# Designing a minibinder for a peptidase M17 N-terminal domain-containing protein

A site built from strands and flanking helices sets a binder a double chemical problem: polar backbone groups need hydrogen-bond partners, while hydrophobic side chains need a surface of matching shape. The target here is a peptidase M17 leucyl aminopeptidase N-terminal domain-containing protein from Bdellovibrionota, possibly just one domain of it. The binder is an 87-residue miniprotein. All structures and binding effects described here are computed, and none is measured.

Target sequence: MGTYKADSPSEKSVDSRIHSLDVDADRALFTGEVQGLAVTFFENERPLAGLAGLLDWRFQGVISDYLREGAITGAAGQCAYIPITRNGIIYHLILAGAGESSAPGQRTKVPAETWKVLQKNLSSLKLKKIGISRRDFGDFTDDLLSKHMKGVPLWIVH

Starting binder: SEEVSRLADELERLLEEGAELDTQIEVFEEILKHMKKPVAPGPGGLIMIPRDPELAEHHAKNVKNFPEEDVVEFLKNFVKAVKEQQQ

Structure prediction before any mutation:
């Protein structure tokens, strides 16, 4: 093996659209390191928990208000976009419905339908610097993220 | 309000006539400027929940980025929801 063969395309490719930030999702959002977050929510999780629950708390219950009104439910394949203005800053929240979790408070696998709808909507919205938490989405691998989110720049956060 | 109802009727007419997309989106933006709590569309597409009239132009720009057939379907659902809210 005298030289590295860079033309082995089937094994691994670096997806330059996928970035990593060594910071918790909420901190990344509120310090401006990302402009928005894609987060999961579930039909069987009331009150909201996880990252969606934390953001709901930080934004004065705005997500829970929409749940109470019946505007969103968490059904698999549901996708909602909520821009929130605070002190002249627009925070971009993208809520990805993941259906029913395996148990309240659990962050398990996200259905393929959820990934597909998320990719379609983020591709169309063309928002800048959207973060995604590995933990919130069921501990996806970089390869899985790259496959599902083709053409969408994303910042992996904690 | 009476202005929201008029604008919703106008958008519905534009949709039925197949008017240019930009014209439809201009009326959509005007509806958002007059509504504080618009009802989100039902399942099947991106749910946009425009709560802040200051973001009406922001939402209109976002909608323009979608494929035309998705925008028209969304606007039809939006008009229906607005008219139901105005009853």
């Amino acid at each position: 093996m005298g030289t590295y063969k860079a033309d082995s395309p089937s094994e691994k490719s670096v997806d330059s659209r996928i970035h990593s930030l060594d910071v918790d999702a909420d901190r990344a959002l509120f310090t401006g390191e990302v402009q928005g977050l894609a987060v999961t929510f579930f039909e069987n999780e009331r009150p909201l928990a996880g990252l969606a629950g934390l953001l709901d708390w930080r934004f004065q219950g705005v997500i829970s208000d929409y749940l109470r009104e019946g505007a969103i439910t968490g059904a698999a394949g549901q996708c909602a976009y909520i821009p929130i203005t605070r002190n002249g800053i627009i925070y971009h929240l993208i809520l990805a419905g993941a259906g029913e979790s395996s148990a309240p408070g659990q962050r398990t696998k996200v259905p393929a339908e959820t990934w597909k709808v998320l990719q379609k909507n983020l591709s169309s919205l063309k928002l800048k610097k959207i973060g995604i938490s590995r933990r919130d989405f069921g501990d996806f691998t970089d390869d899985l993220l790259s496959k599902h989110m083709k053409g969408v720049p994303l910042w992996i956060v904690h | 309000s009476e202005e929201v109802s008029r604008l919703a009727d106008e958008l519905e007419r534009l949709l039925e006539e197949g008017a240019e997309l930009d014209t439809q989106i201009e009326v959509f933006e005007e509806i958002l400027k007059h509504m504080k709590k618009p009802v989100a569309p039902g399942p099947g597409g991106l749910i946009m929940i425009p709560r802040d009239p200051e973001l009406a132009e922001h939402h209109a720009k976002n909608v323009k980025n979608f494929p035309e057939e998705d925008v028209v379907e969304f606007l039809k659902n939006f008009v229906k929801a607005v008219k139901e809210q105005q009853q």

At the start, binder I47 pairs its backbone with target C79 and Y81, flanked by the binder's L46 and I49. Binder R51 reaches target Y66 and E69, while the binder's third helix and adjoining loops face target Y81, P83, I90, S124 and L125. Each round makes replacements in the incumbent, the best design so far.

## Round 1: H59F+N62I

H59F+N62I ranks better than the starting design and becomes the incumbent. Both positions lie in the binder's third helix. H59 touches only target P83, whereas F59 also reaches target Y81, and I62 keeps the asparagine's contact with target L125. Nonpolar side chains plausibly suit this hydrophobic patch better, though neither replacement can be credited alone.

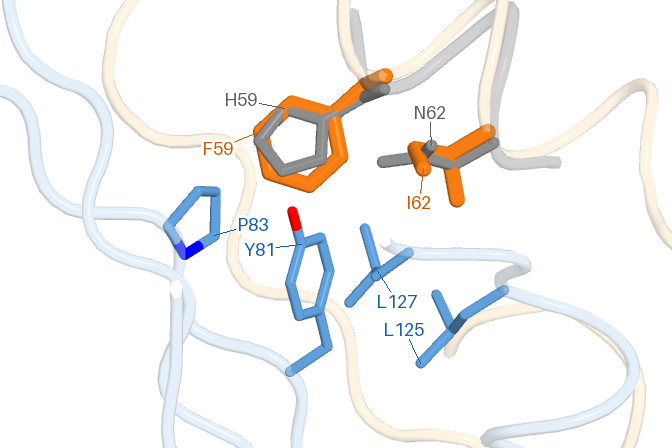
H59F+N62I beside target Y81, P83, L125 and L127, with old side chains in gray, new ones in orange and target residues in blue. Here and below, any dashes link polar atoms that lie close in one sampled model; the text counts only contacts that most of the models share.

## Round 2: P50M

Predicted binding is stronger with P50M, which is carried forward. Neither residue at this loop position makes lasting contact with the target. Next door, however, binder I49 gains a backbone hydrogen bond with target Y81, so removing the rigid proline may let the strand pairing extend. Binder I62 also reaches Y81, while binder H58 leaves target P83 and binder N65 loses its hydrogen bond to the target L125 backbone.

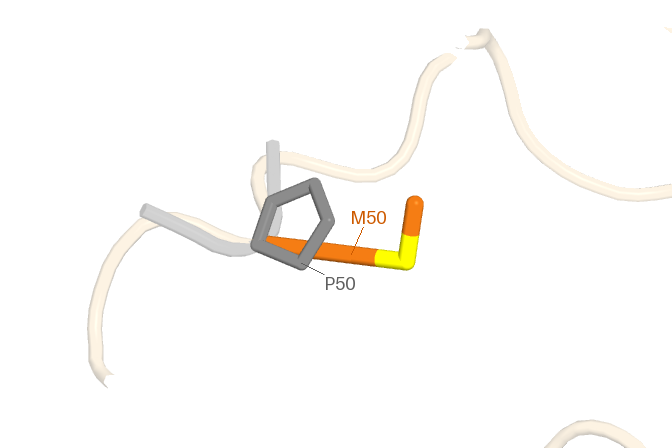
P50M, with no target residue near enough to draw.

## Round 3: F59Y+N65V

F59Y+N65V gives a poorer predicted binder, so the incumbent stays. In the third helix, Y59 holds target P83 but loses target Y81, and binder H58 regains P83. Valine shifts the contact at binder position 65 from target K126 to L125. The cost could come from the added hydroxyl or from valine, a β-branched residue that helices tend to disfavor.

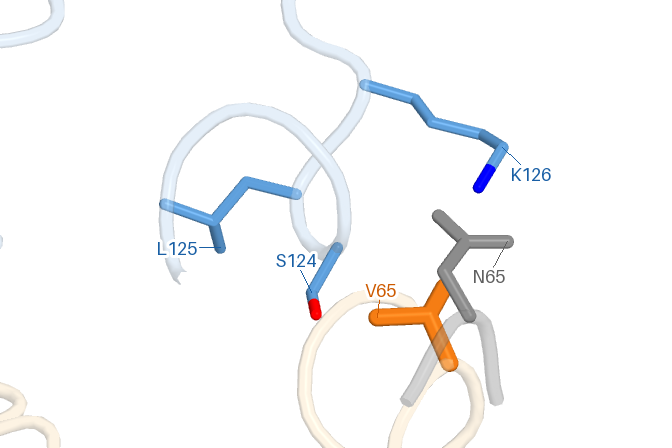
N65V with target S124, L125 and K126.

## Round 4: G42E

G42E ranks worse and is dropped. This binder loop position engages the target neither before nor after, so contacts do not explain the result. One possibility is that the loop needs glycine's backbone freedom.

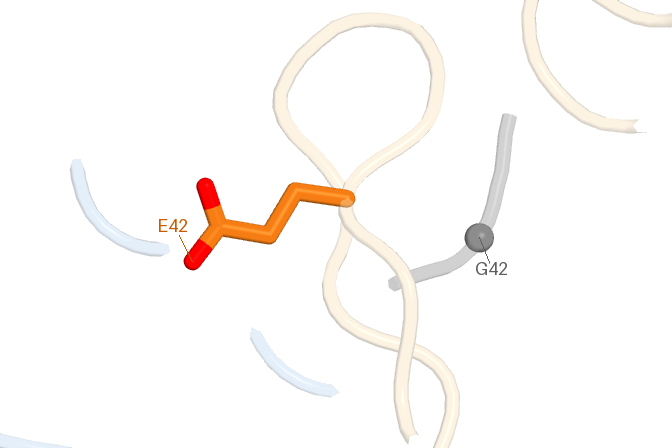
G42E, with the old binder laid onto the new pose and no target residue close enough to show.

## Round 5: V4I+N65S

With V4I+N65S, predicted binding is about the same, and the incumbent is retained. Binder position 4, in the first helix, stays out of the interface. S65 keeps the contact with target K126 and adds a hydrogen bond to the target S124 backbone, while binder I62 loses target Y81. A new hydrogen bond need not bring a net gain, since its partners give up bonds to water.

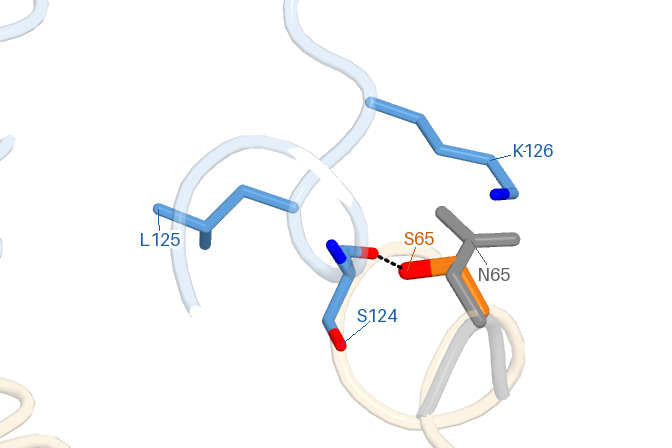
N65S alongside target S124, L125 and K126.

## Round 6: M35L+P41V

M35L+P41V makes a better predicted binder, and both replacements are kept. Neither loop position has a persistent target contact in either form. Elsewhere, binder P38 settles against target Y66, and binder R51 gains a hydrogen bond to that tyrosine while losing its salt bridge with target E69. The benefit may come from a reshaped loop, with each replacement's share unknown.

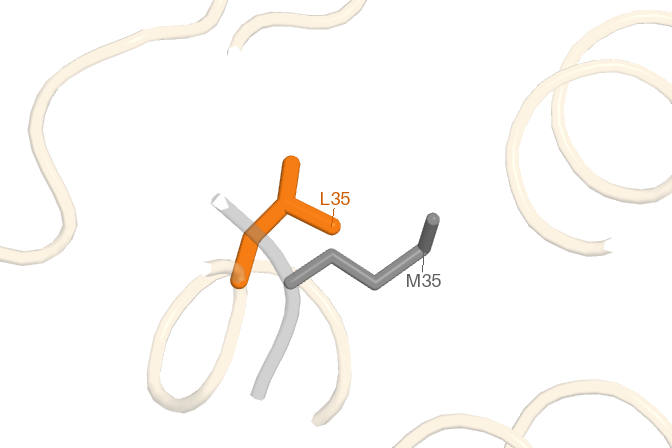
M35L, with no target residue within drawing distance.

## Round 7: M50P+I62L

Predicted binding is far weaker with M50P+I62L, which is discarded. L62 touches target L125 as well as Y81, where the incumbent's I62 now touches only Y81. Yet binder I49 loses its backbone bond to target Y81, binder P38 leaves target Y66, and binder D52 loses its hydrogen bond to target T85. The I49 bond appears when proline goes in round 2 and vanishes on its return, which points to proline without clearing the leucine.

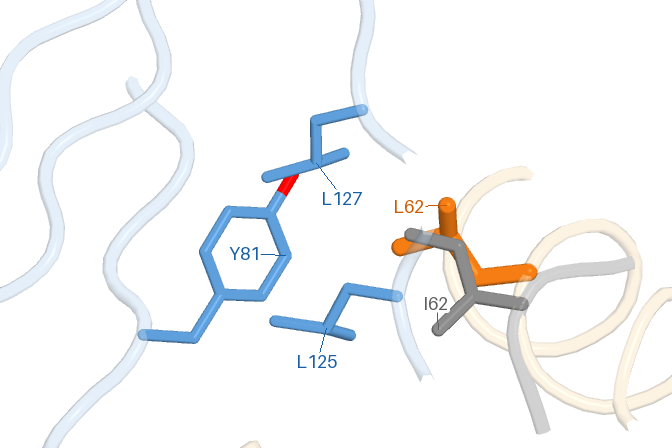
I62L near target Y81, L125 and L127.

## Round 8: L46H

L46H ranks far worse and is not kept. Sitting just before the binder's strand, L46 nestles among target C79, A80, Y81, N121 and L125, bridging strand and helix. Histidine touches only the helix, at target K120 and N121. The disturbance spreads: binder I47 loses target I72, binder F66 loses target L125, and binder R51 loses its hydrogen bond to target Y66. A polar ring seems unable to stand in for this aliphatic anchor.

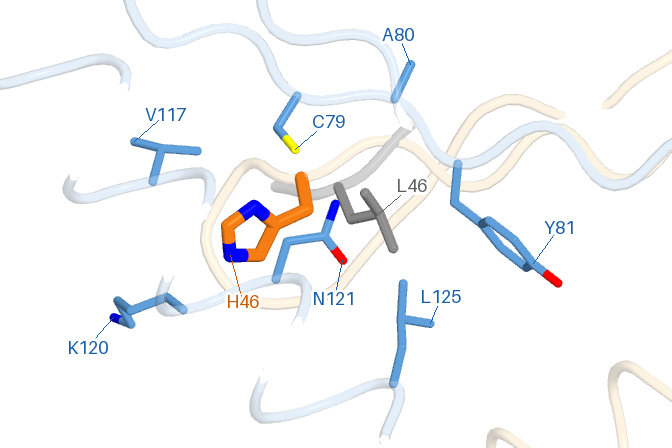
L46H amid target C79, A80, Y81, K120, N121 and L125.

## Round 9: R51Q+H58F

R51Q+H58F ranks about level with the incumbent, which stays. In the binder loop, Q51 preserves the hydrogen bond to target Y66 but not arginine's packing against it. In the third helix, F58 trades histidine's hydrogen bond to target Y81 for nonpolar contact with Y81 and target H92, while binder F59 loses Y81. Both replacements may be tolerated, or their effects may cancel.

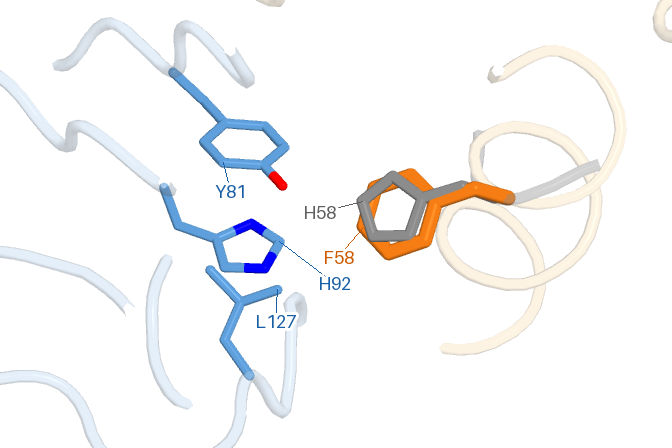
H58F with target Y81, H92 and L127.

## Round 10: L46W+F59L

L46W+F59L yields a much poorer predicted binder and is set aside. W46 retains most of leucine's partners but loses target A80, and L59 only grazes target Y81 and P83, where phenylalanine rests firmly. Binder H58 gains target I90 and binder N65 bonds to the target L125 backbone, without rescuing the design. Tryptophan may be too bulky, leucine too short, or both.

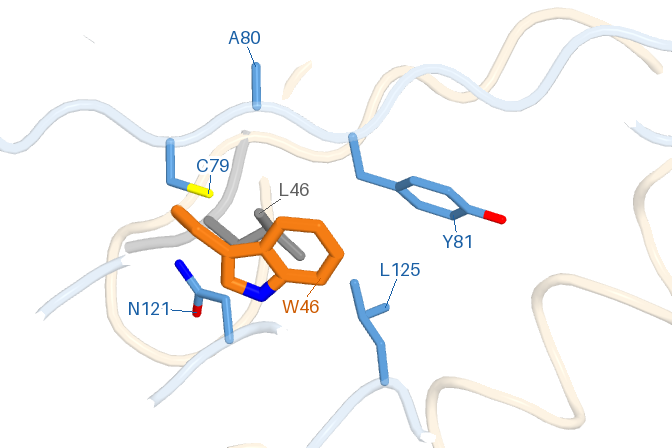
L46W among target C79, A80, Y81, N121 and L125.

## Round 11: R51A+F59K

R51A+F59K weakens predicted binding, and the incumbent stands. A51 gives up both the hydrogen bond and the packing with target Y66. K59 keeps target P83 but loses Y81, and brings a charge to a hydrophobic patch. Binder P38 also leaves Y66, and binder I49 loses target I82 and its backbone bond to Y81. Binder H58 gains P83 and binder N65 bonds to the target L125 backbone, apparently too little to compensate. Either replacement could be responsible.

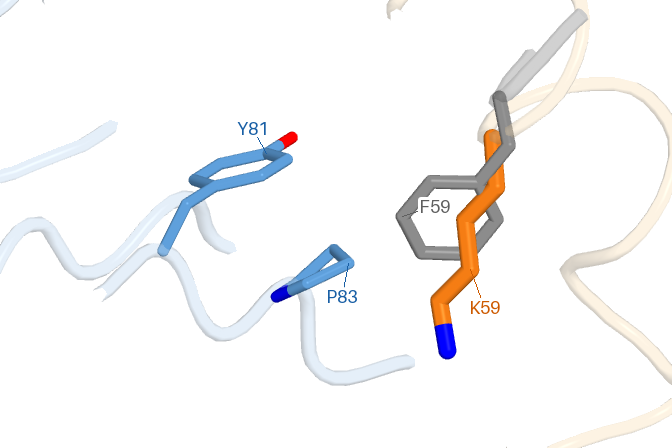
F59K next to target Y81 and P83.

## Round 12: L46S+I49W

The pair L46S+I49W ranks far worse and is dropped. S46 exchanges all of leucine's packing for a hydrogen bond to target N121. On the binder strand, W49 keeps isoleucine's contacts and adds target E69 and A71. Meanwhile binder I47 loses target I72, and binder R51 and D52 lose their hydrogen bonds to target Y66 and T85. The resemblance to round 8 suggests that losing L46 is costly, leaving tryptophan's own effect unresolved.

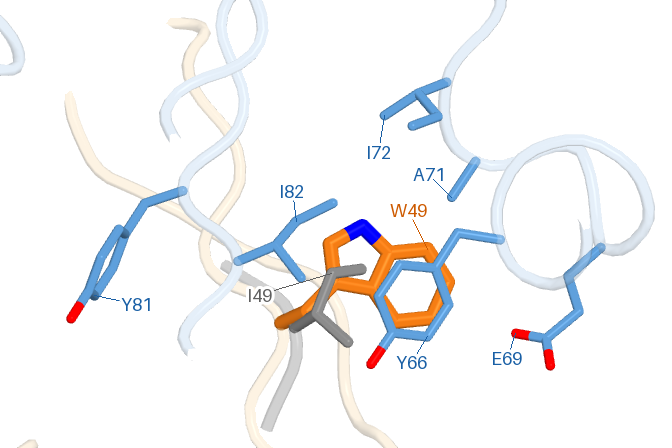
I49W with target Y66, E69, A71, I72, Y81 and I82.

## Round 13: E54S+F59M

Predicted binding is essentially unchanged by E54S+F59M, so neither is adopted. Binder loop position 54 only brushes target T85 with either side chain. M59 reaches target Y81 and P83 as phenylalanine does, although binder M48 loses Y81. An aromatic ring therefore appears optional at position 59.

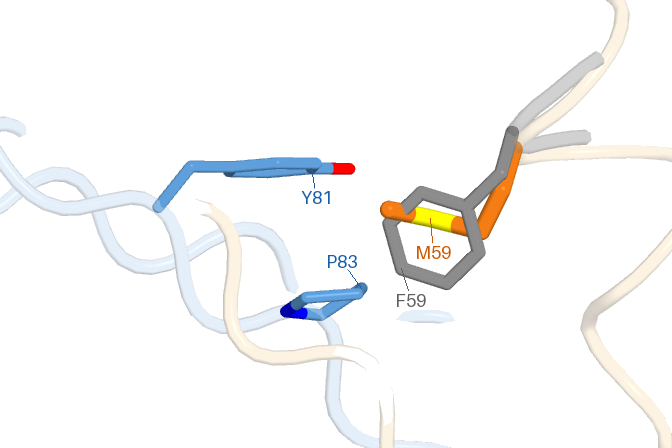
F59M beside target Y81 and P83.

## Round 14: F66L

F66L is a poorer predicted binder than the incumbent and is not kept. From the loop after the third helix, F66 lies against target S124 and L125. Leucine merely skims S124, and neighboring binder N65 loses target K126. Hydrophobicity alone seems insufficient here without the ring's reach.

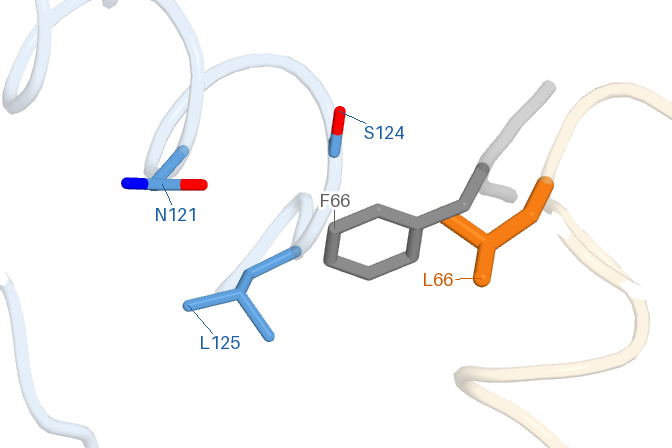
F66L near target N121, S124 and L125.

## Round 15: F59Y

On its own, F59Y ranks about the same, leaving the incumbent in place. Tyrosine again keeps target P83 and loses Y81, with binder H58 moving onto P83. Binder I62 also loses Y81, and binder D52 its bond to target T85. Contact between position 59 and Y81 thus looks dispensable. N65V becomes the likelier cause of the decline in round 3, although that round has a different incumbent.

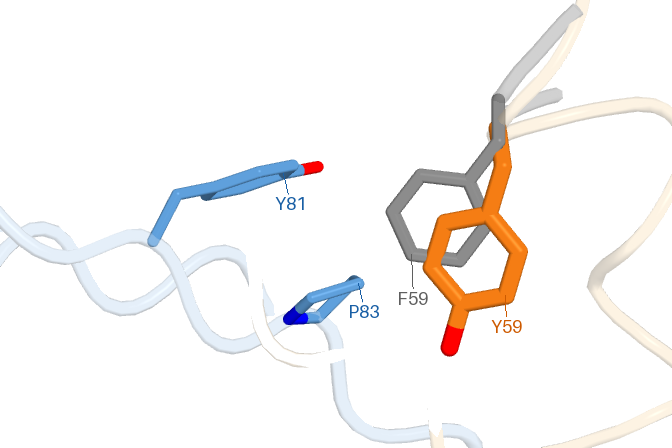
F59Y with target Y81 and P83.

## Round 16: L55D+F66I

With L55D+F66I, predicted binding is much weaker, and the pair is discarded. In the loop before the third helix, D55 swaps leucine's contacts with target P83 and I90 for a hydrogen bond to target T85. I66 loses phenylalanine's hold on target S124 and L125. Binder M48 leaves target Y81, and binder R51 and D52 lose their hydrogen bonds to the target. Nonpolar contact disappears at both ends of the helix, so both replacements may contribute.

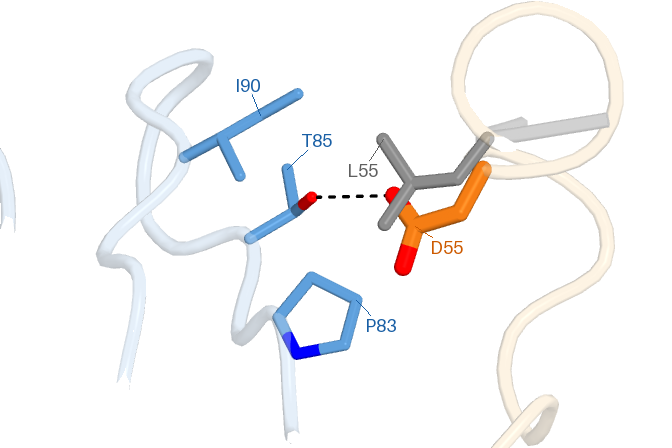
L55D alongside target P83, T85 and I90.

## The final design: M35L+P41V+P50M+H59F+N62I

The overall best is the incumbent from round 6. It ranks far better than the start, and its interface is predicted with confidence.

Final binder: SEEVSRLADELERLLEEGAELDTQIEVFEEILKHLKKPVAVGPGGLIMIMRDPELAEHFAKIVKNFPEEDVVEFLKNFVKAVKEQQQ

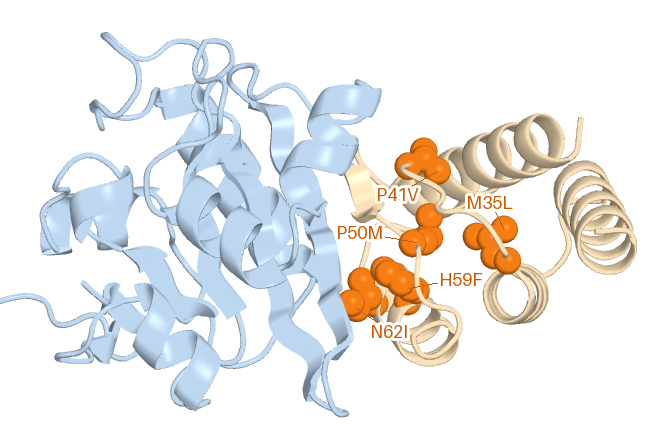
The whole final complex, with the target in pale blue, the binder in pale orange and side chains that differ from the start as orange spheres.

## What this target wants from a binder

The predictions favor a short binder strand, I47 to I49, paired with the backbone of target C79 and Y81 and anchored by binder L46. Every design that replaces this leucine ranks far worse, though only histidine is tested alone.

Around the third helix, they favor nonpolar cover: binder L55 on target P83 and I90, binder F59 and I62 around target Y81, and binder F66 on target S124 and L125. Binder position 59 also accepts tyrosine and apparently methionine. At binder position 51, arginine or glutamine can supply a hydrogen bond to target Y66.

Binder loop residues outside the interface matter too, with the predictions preferring G42, methionine over proline at 50, and L35 together with V41. They argue against shrinking F66 and, less certainly, against charges at binder positions 55 and 59 or valine at 65. Designs that give up the packing of L46 or L55 for a side-chain hydrogen bond are much poorer predicted binders.